The target is a bacterial Trm112 family protein.

Target sequence: MPTVAPDLVEILICPETKQPVRLMNAAELSRLNERIRGGALRNRGGGEVKQELAEALVREDGRVAYPVDDGIPVMLVEESIELG

Starting nanobody, numbered sequentially along the chain: EVQLVESGGRLVRTGGSLRLSCAASGYTFDDAVMGWFRQAPGKEREVVAAIRVSNGRTWYADSVKGRFTISRDNAKNTVYLQMNSLKPEDTAVYYCARLGGYRDDDGYDGKYAYWGQGTQVTVSS

The two are predicted to dock like this:
Amino acid sequence: MPTVAPDLVEILICPETKQPVRLMNAAELSRLNERIRGGALRNRGGGEVKQELAEALVREDGRVAYPVDDGIPVMLVEESIELG
Amino acid sequence: EVQLVESGGRLVRTGGSLRLSCAASGYTFDDAVMGWFRQAPGKEREVVAAIRVSNGRTWYADSVKGRFTISRDNAKNTVYLQMNSLKPEDTAVYYCARLGGYRDDDGYDGKYAYWGQGTQVTVSS
């Protein structure tokens, strides 16, 4: 099963704010997936988030998450999810 | 609209070298992390190399460290992958993709944003 390499994450930045990102921990991911299962979650591009995430990256300030799709970070503002 | 076009893939012998190119249009790389990915038949995609184009920091998968070099030419809006000491297990379709984000207003729509058609690399024994 492909997973994102932690040392790859170390070079990644949020394209919007240039802040670093890190892997979401299991508790953060579980809460995000609860929101996804609830069926009302939209990403910042307005798209419905339908699939639970196996991995996600969270911006340093905790406000935005970026999905990881099959071990590949999706560092697109429109695919990102506001975390509140 | 951002477009990424991969090129340079071909048939090479084991131990050979090959350079792939990834040209972008409709966007400059200023705040991007660009990556090279590959997918062999029946296997999942994997990231093989990445570069943060603003400062040149690089990352390599263990399977390619010491053999592959990612680089950039910001004036040409192009990222390269120099592949040396090629092995049959490097056979795959290679894709260039953006990892570090995108700020164009074109509303790019796709599950695999910024994936092109890829370029086939075949390494014969």

All structures and outcomes here are computed rather than measured, so every effect on binding is a prediction.

Round 1 tests G101→F + R103→V in CDR3 of the starting nanobody, the first baseline. G101 grazes target L76, and R103 has no steady contact. Predicted affinity is essentially unchanged, so the baseline stays. Both new side chains pack against L76, but this extra hydrophobic contact apparently brings no net benefit.

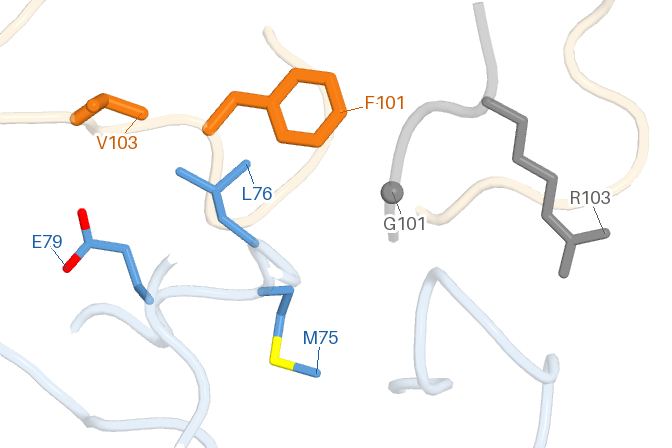
G101→F + R103→V near target M75, L76 and E79, with the old binder overlaid on the new pose (old side chains gray, new orange, target residues blue). The close-ups each come from a single predicted structure, whose polar contacts are dashed; the text goes by what most predictions agree on, which may be fewer bonds.

Round 2 combines A50→D + Y108→E + Y114→T. The original contacts are all light: A50 in CDR2 with target L8 and I11, Y108 with target E78, and Y114 with target L76. The variant scores far below the baseline and has no reliable binding pose. Placing one carboxylate beside hydrophobic residues and another beside a glutamate is a plausible cause.

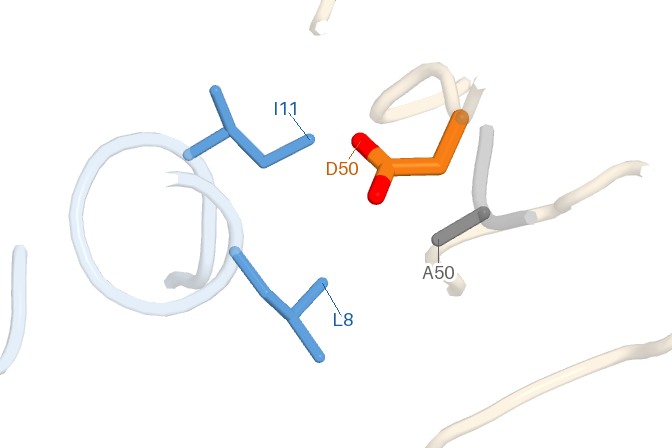
A50→D beside target L8 and I11.

Round 3 makes L99→N + D106→Y in CDR3. L99 brushes target L12, I72, P73 and M75, while D106 has no regular partner. The design is predicted to bind about as tightly as before and is not kept. N99 rests against M75 and Y106 stays free, suggesting that position 99 tolerates a neutral polar group.

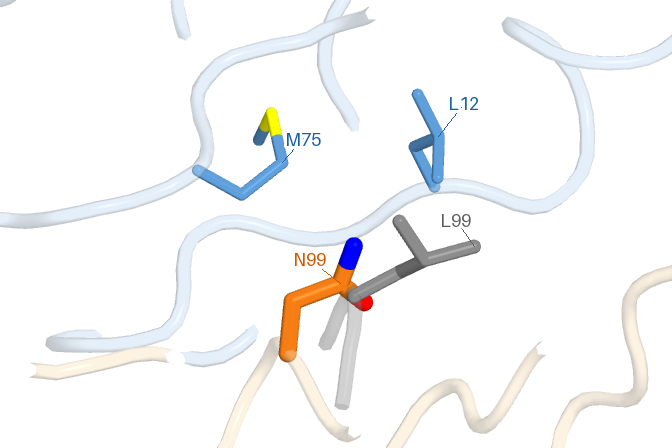
L99→N near target L12 and M75, with the old binder overlaid on the new pose.

In round 4, L99→Y + Y108→L replaces the same leucine and the tyrosine that skims target E78. The variant scores level with the baseline, which is retained. Y99 packs against target L12, and L108 has no steady contact. Nearby, binder G101 gains a backbone hydrogen bond with target V77, and binder Y102 meets target V77 and E78. Losing Y108 may offset these gains.

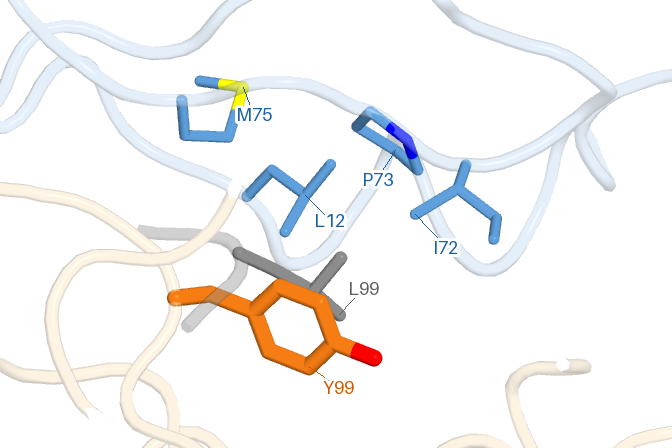
L99→Y among target L12, I72, P73 and M75.

Round 5 applies L99→K + G101→N to residues lying loosely against target L12 and L76, respectively. Predicted affinity decreases sharply, and the nanobody cannot be placed with confidence. The cost of burying a charged lysine among nonpolar side chains is a likely reason, although N101 may contribute.

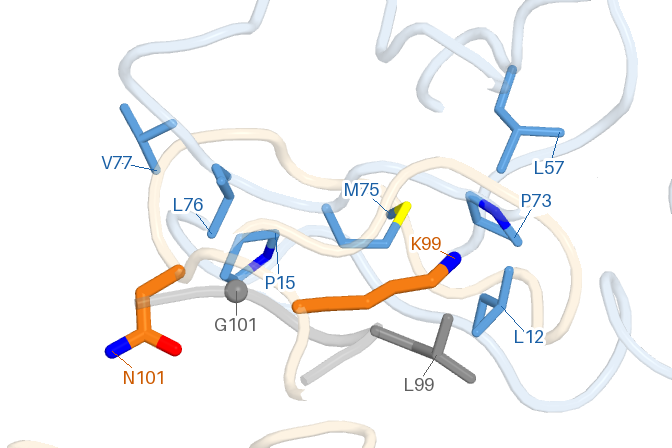
L99→K + G101→N overlaid on the baseline pose, near target L12, P73, M75 and L76.

Round 6 tries L99→Y + G100→E, where both original residues lightly touch target M75. The pair is predicted to diminish binding, and no dependable pose emerges. Because Y99 is tolerated in round 4, suspicion falls on E100, which adds bulk and charge while restricting the backbone.

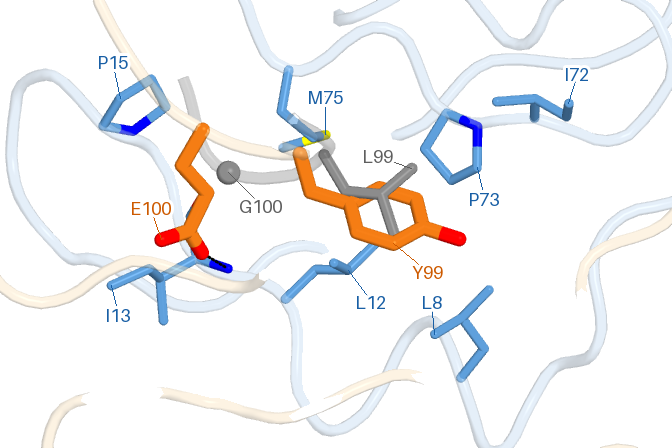
L99→Y + G100→E near target L12, I13, P15 and M75.

Round 7 introduces W59→L + G100→W. W59 in CDR2 lies against target A5, D7 and L8 and hydrogen-bonds to D7, while G100 grazes target M75. The variant is predicted to bind more weakly, and its placement is uncertain. Leucine lacks the broad face and hydrogen-bond donor of an indole, and W100 may crowd the loop, so either could be responsible.

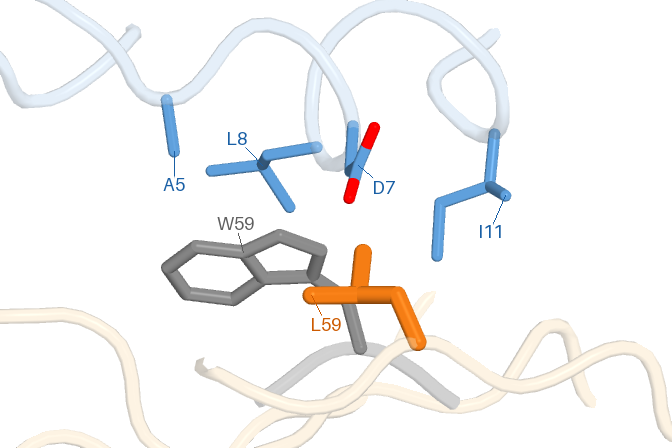
W59→L beside target A5, D7, L8 and I11.

In round 8, L99→A + G100→R again alters the two CDR3 residues bordering target M75. Predicted affinity decreases greatly, with no well-defined complex. Alanine probably leaves hydrophobic surface uncovered, while arginine brings a long, charged side chain where there was none.

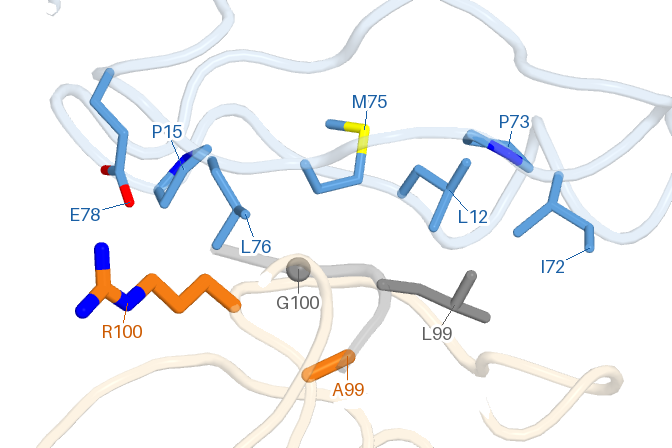
L99→A + G100→R near target L12, P15, P73 and M75.

Round 9 pairs W59→L + G101→I, changing the tryptophan on target A5, D7 and L8 and the glycine next to target L76. This design scores far below the baseline and yields no trustworthy pose. The shared mutation with round 7 suggests that W59 matters. Position 101 accepts phenylalanine in round 1, so any added penalty from isoleucine may reflect branching more than size.

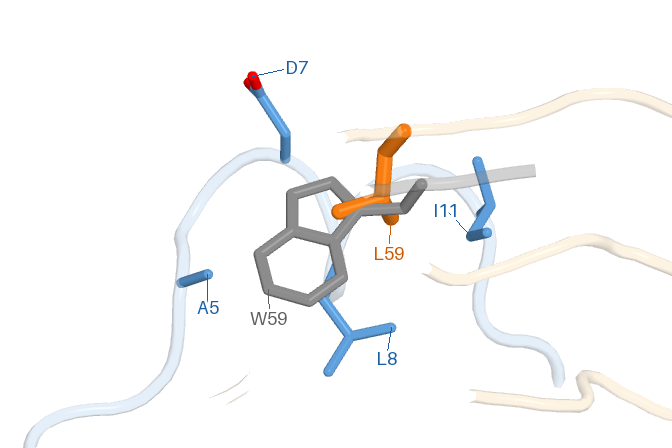
W59→L with target A5, D7, L8 and I11.

Round 10 tests G100→M + R103→Y, where only the glycine has even a slight regular contact, with target M75. The mutations are predicted to diminish binding, and the new contacts cannot be assigned. Since R103 is replaced without net loss in round 1, the likelier problem is a side chain at position 100, even a flexible, nonpolar one.

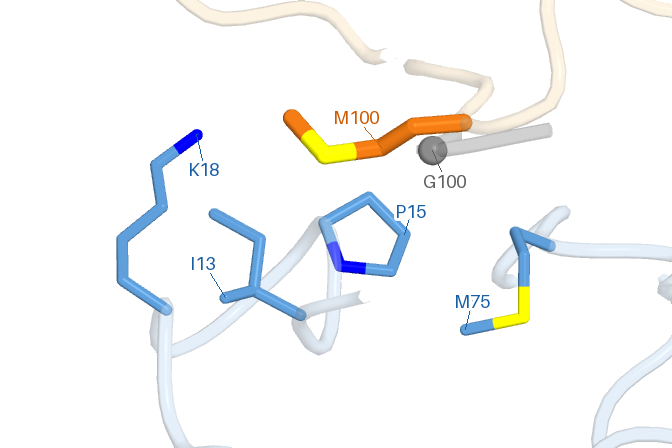
G100→M near target I13, P15, K18 and M75.

Round 11 makes A50→G + R52→G in CDR2. A50 just reaches target L8 and I11, and R52 leans on target I13. Predicted affinity decreases, and the pose is unresolved. Loss of the I13 contact, together with the flexibility of two new glycines, could account for this.

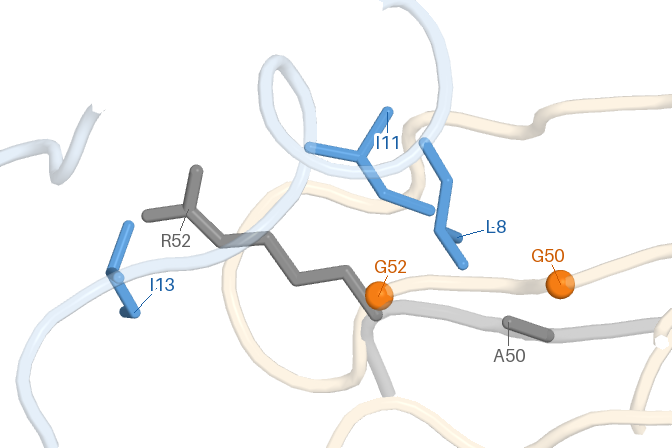
A50→G + R52→G beside target L8, I11 and I13.

Round 12 combines S54→Y + L99→F. S54 in CDR2 has no steady contact, and L99 loosely meets target L12, I72, P73 and M75. The variant is predicted to bind more tightly and becomes the baseline. F99 packs against L12, while Y54 finds no consistent partner. As in round 4, binder G101 gains a backbone hydrogen bond with target V77, and binder Y102 contacts target V77 and E78. An aromatic ring at 99 thus seems to seat CDR3, although the two mutations are not tested separately.

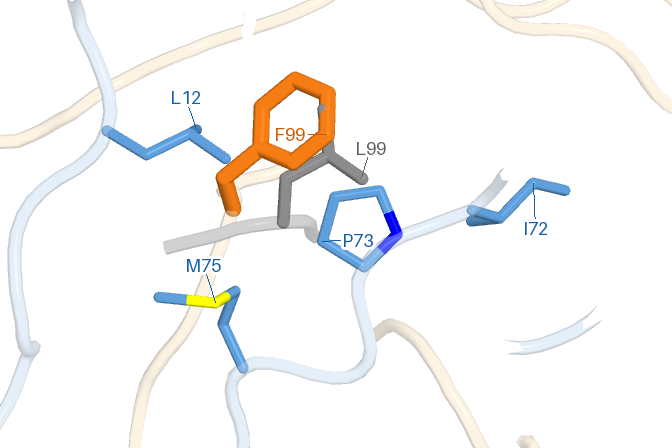
L99→F among target L12, I72, P73 and M75.

Round 13 applies R57→M + G100→Y. In the new baseline, R57 of CDR2 rests on target I11 and forms both a salt bridge with target E10 and a hydrogen bond to its backbone. G100 skims target P15 and M75. Predicted affinity decreases steeply, leaving no credible pose. Methionine cannot reproduce the polar contacts, and tyrosine probably fits poorly at 100.

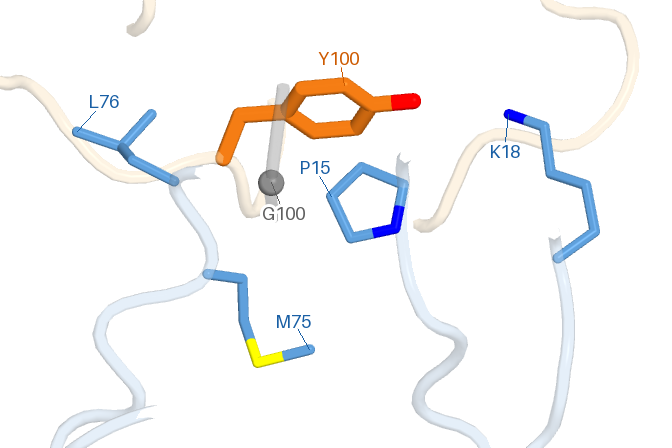
G100→Y overlaid on the baseline pose, near target P15, K18, M75 and L76.

In round 14, R57→S + G100→R + Y112→F changes those same two residues and a CDR3 tyrosine lying against target I72. The design is predicted to bind much more weakly and cannot be positioned reliably. Shortening R57 and enlarging G100 seem likelier causes than removing the hydroxyl of Y112.

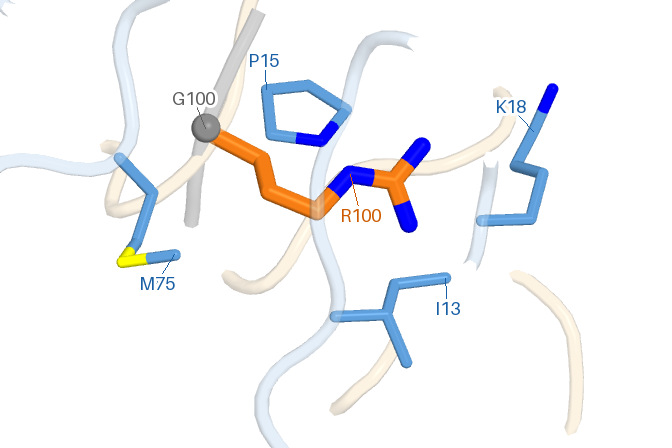
G100→R near target I13, P15, K18 and M75.

Round 15 introduces V33→I + T58→S + G110→E. V33 in CDR1 packs against target I11 and L12, T58 grazes target I11, and G110 brushes target V74 and L76. The variant scores below the baseline. I33 keeps both partners, S58 loses its contact, and E110 only just reaches L76. The pose shifts, bringing binder F37 onto target I72 and binder K65 into a salt bridge with target D7. However, the G101 bond to target V77 and the Y102 contacts with target V77 and E78 disappear. The larger I33 may nudge the nanobody aside, but its effect is not isolated.

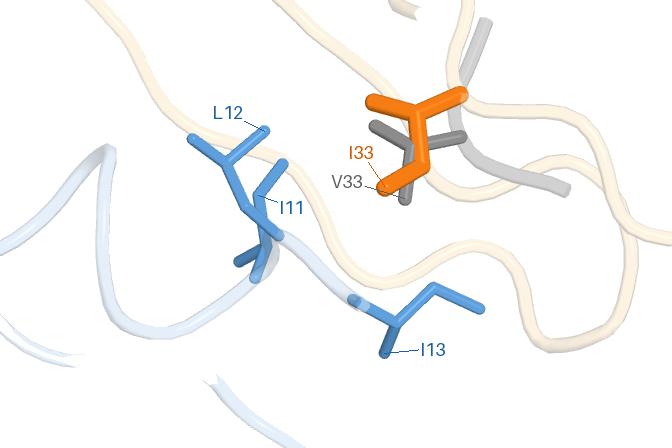
V33→I beside target I11, L12 and I13.

Round 16 tries A50→I + R57→Y. A50 lightly contacts target L8 and I11, and R57 engages target E10 and I11. The pair is predicted to diminish binding severely, and no convincing complex results. Isoleucine may be too bulky for position 50, and tyrosine cannot keep the salt bridge.

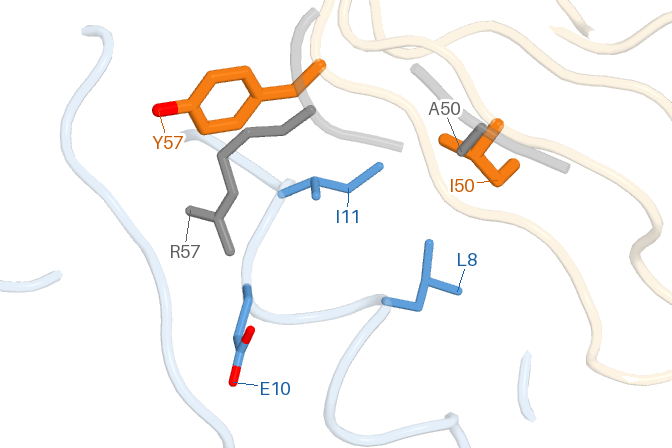
A50→I + R57→Y near target L8, E10 and I11.

Round 17 makes N55→D + D105→G + Y112→K. Of the original residues, only Y112 has a steady partner, target I72. The combination is predicted to boost binding and becomes the baseline. None of the new residues consistently touches the target, but the pose shifts. Framework residues F37 and R45 now cover I72, and binder R52 hydrogen-bonds to the backbone of target I11. Binder G101 loses its backbone bonds with target M75 and V77, and binder Y102 leaves V77. The benefit appears indirect, and the contacts do not reveal which mutation supplies it.

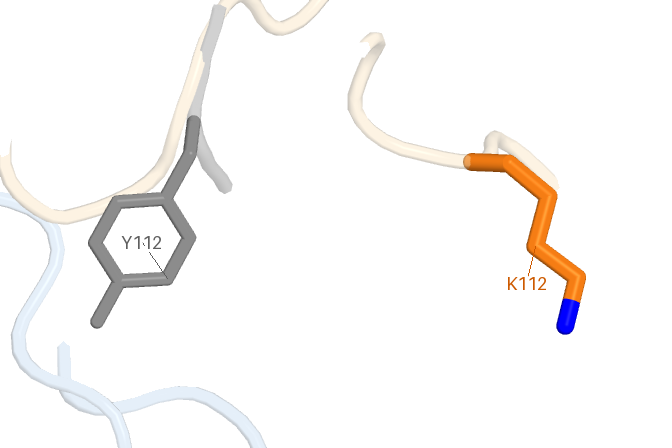
Y112→K, with the old binder overlaid on the new pose and no target residue close enough to draw.

Round 18 tests Y54→S + F99→D. In the current pose, Y54 lies against target I13, while F99 contacts target L8, L12, P73 and M75 and shares a backbone hydrogen bond with M75. Predicted affinity decreases, so the baseline stands. S54 loses I13, and D99 packs only against M75. Binder G100 loses its backbone bond with target P73, although binder Y114 gains contact with target L76. A carboxylate probably suits this hydrophobic patch poorly, and losing Y54 may add to the cost.

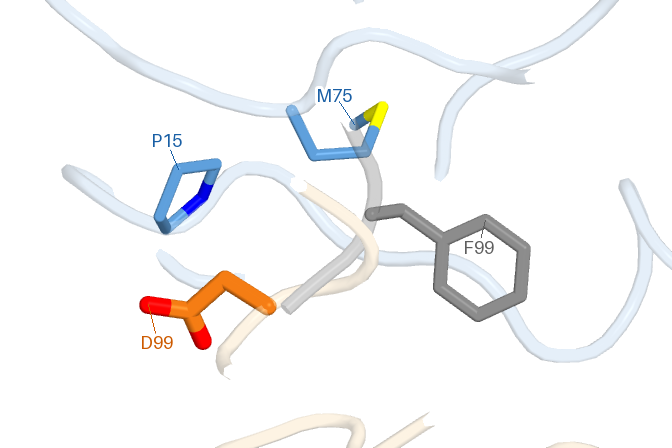
F99→D near target P15 and M75, with the old binder overlaid on the new pose.

The best design is that of round 17, carrying S54→Y + N55→D + L99→F + D105→G + Y112→K. It is predicted to bind far more tightly than the start, and its interface is modeled with moderate confidence.

Final sequence: EVQLVESGGRLVRTGGSLRLSCAASGYTFDDAVMGWFRQAPGKEREVVAAIRVYDGRTWYADSVKGRFTISRDNAKNTVYLQMNSLKPEDTAVYYCARFGGYRDGDGYDGKKAYWGQGTQVTVSS

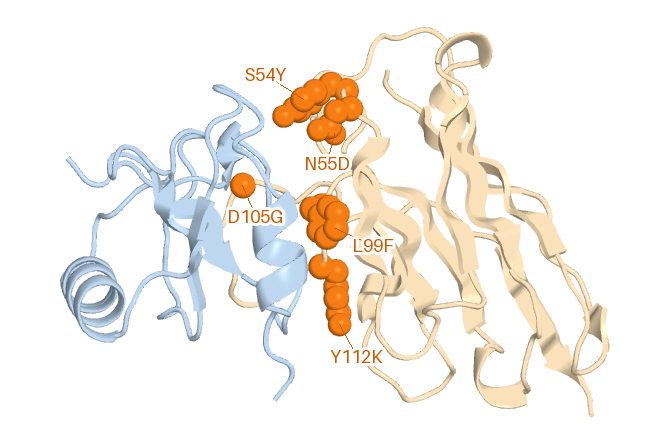
The final complex, with the target pale blue, the binder pale orange and the side chains that differ from the start as orange spheres.

The predictions favor a binder that covers two largely hydrophobic stretches of the target, one formed by L8, I11, L12 and I13 and the other running from I72 to L76. An aromatic residue at binder position 99, phenylalanine in the best design, bridges them, while the backbones of positions 99 and 100 hydrogen-bond with target M75 and P73. Tryptophan at 59 supplies both a broad surface and a hydrogen bond to target D7. Binder V33, R52, Y54 and R57 cover target I11 to I13 with aliphatic and aromatic surface, and framework F37, R45 and V47 surround target I72. Binder Y108 contacts target L53, P67 and E79 and hydrogen-bonds to E79, whereas binder E44 lies near the like charge of target D70, a possible liability.

The predictions also favor keeping glycine at 100 and alanine at 50, since every variant that replaces either scores below its baseline. They argue against charge at 99, a smaller side chain at 59, and loss of the arginines at 52 and 57. Because every round combines mutations, these preferences are inferences about individual positions.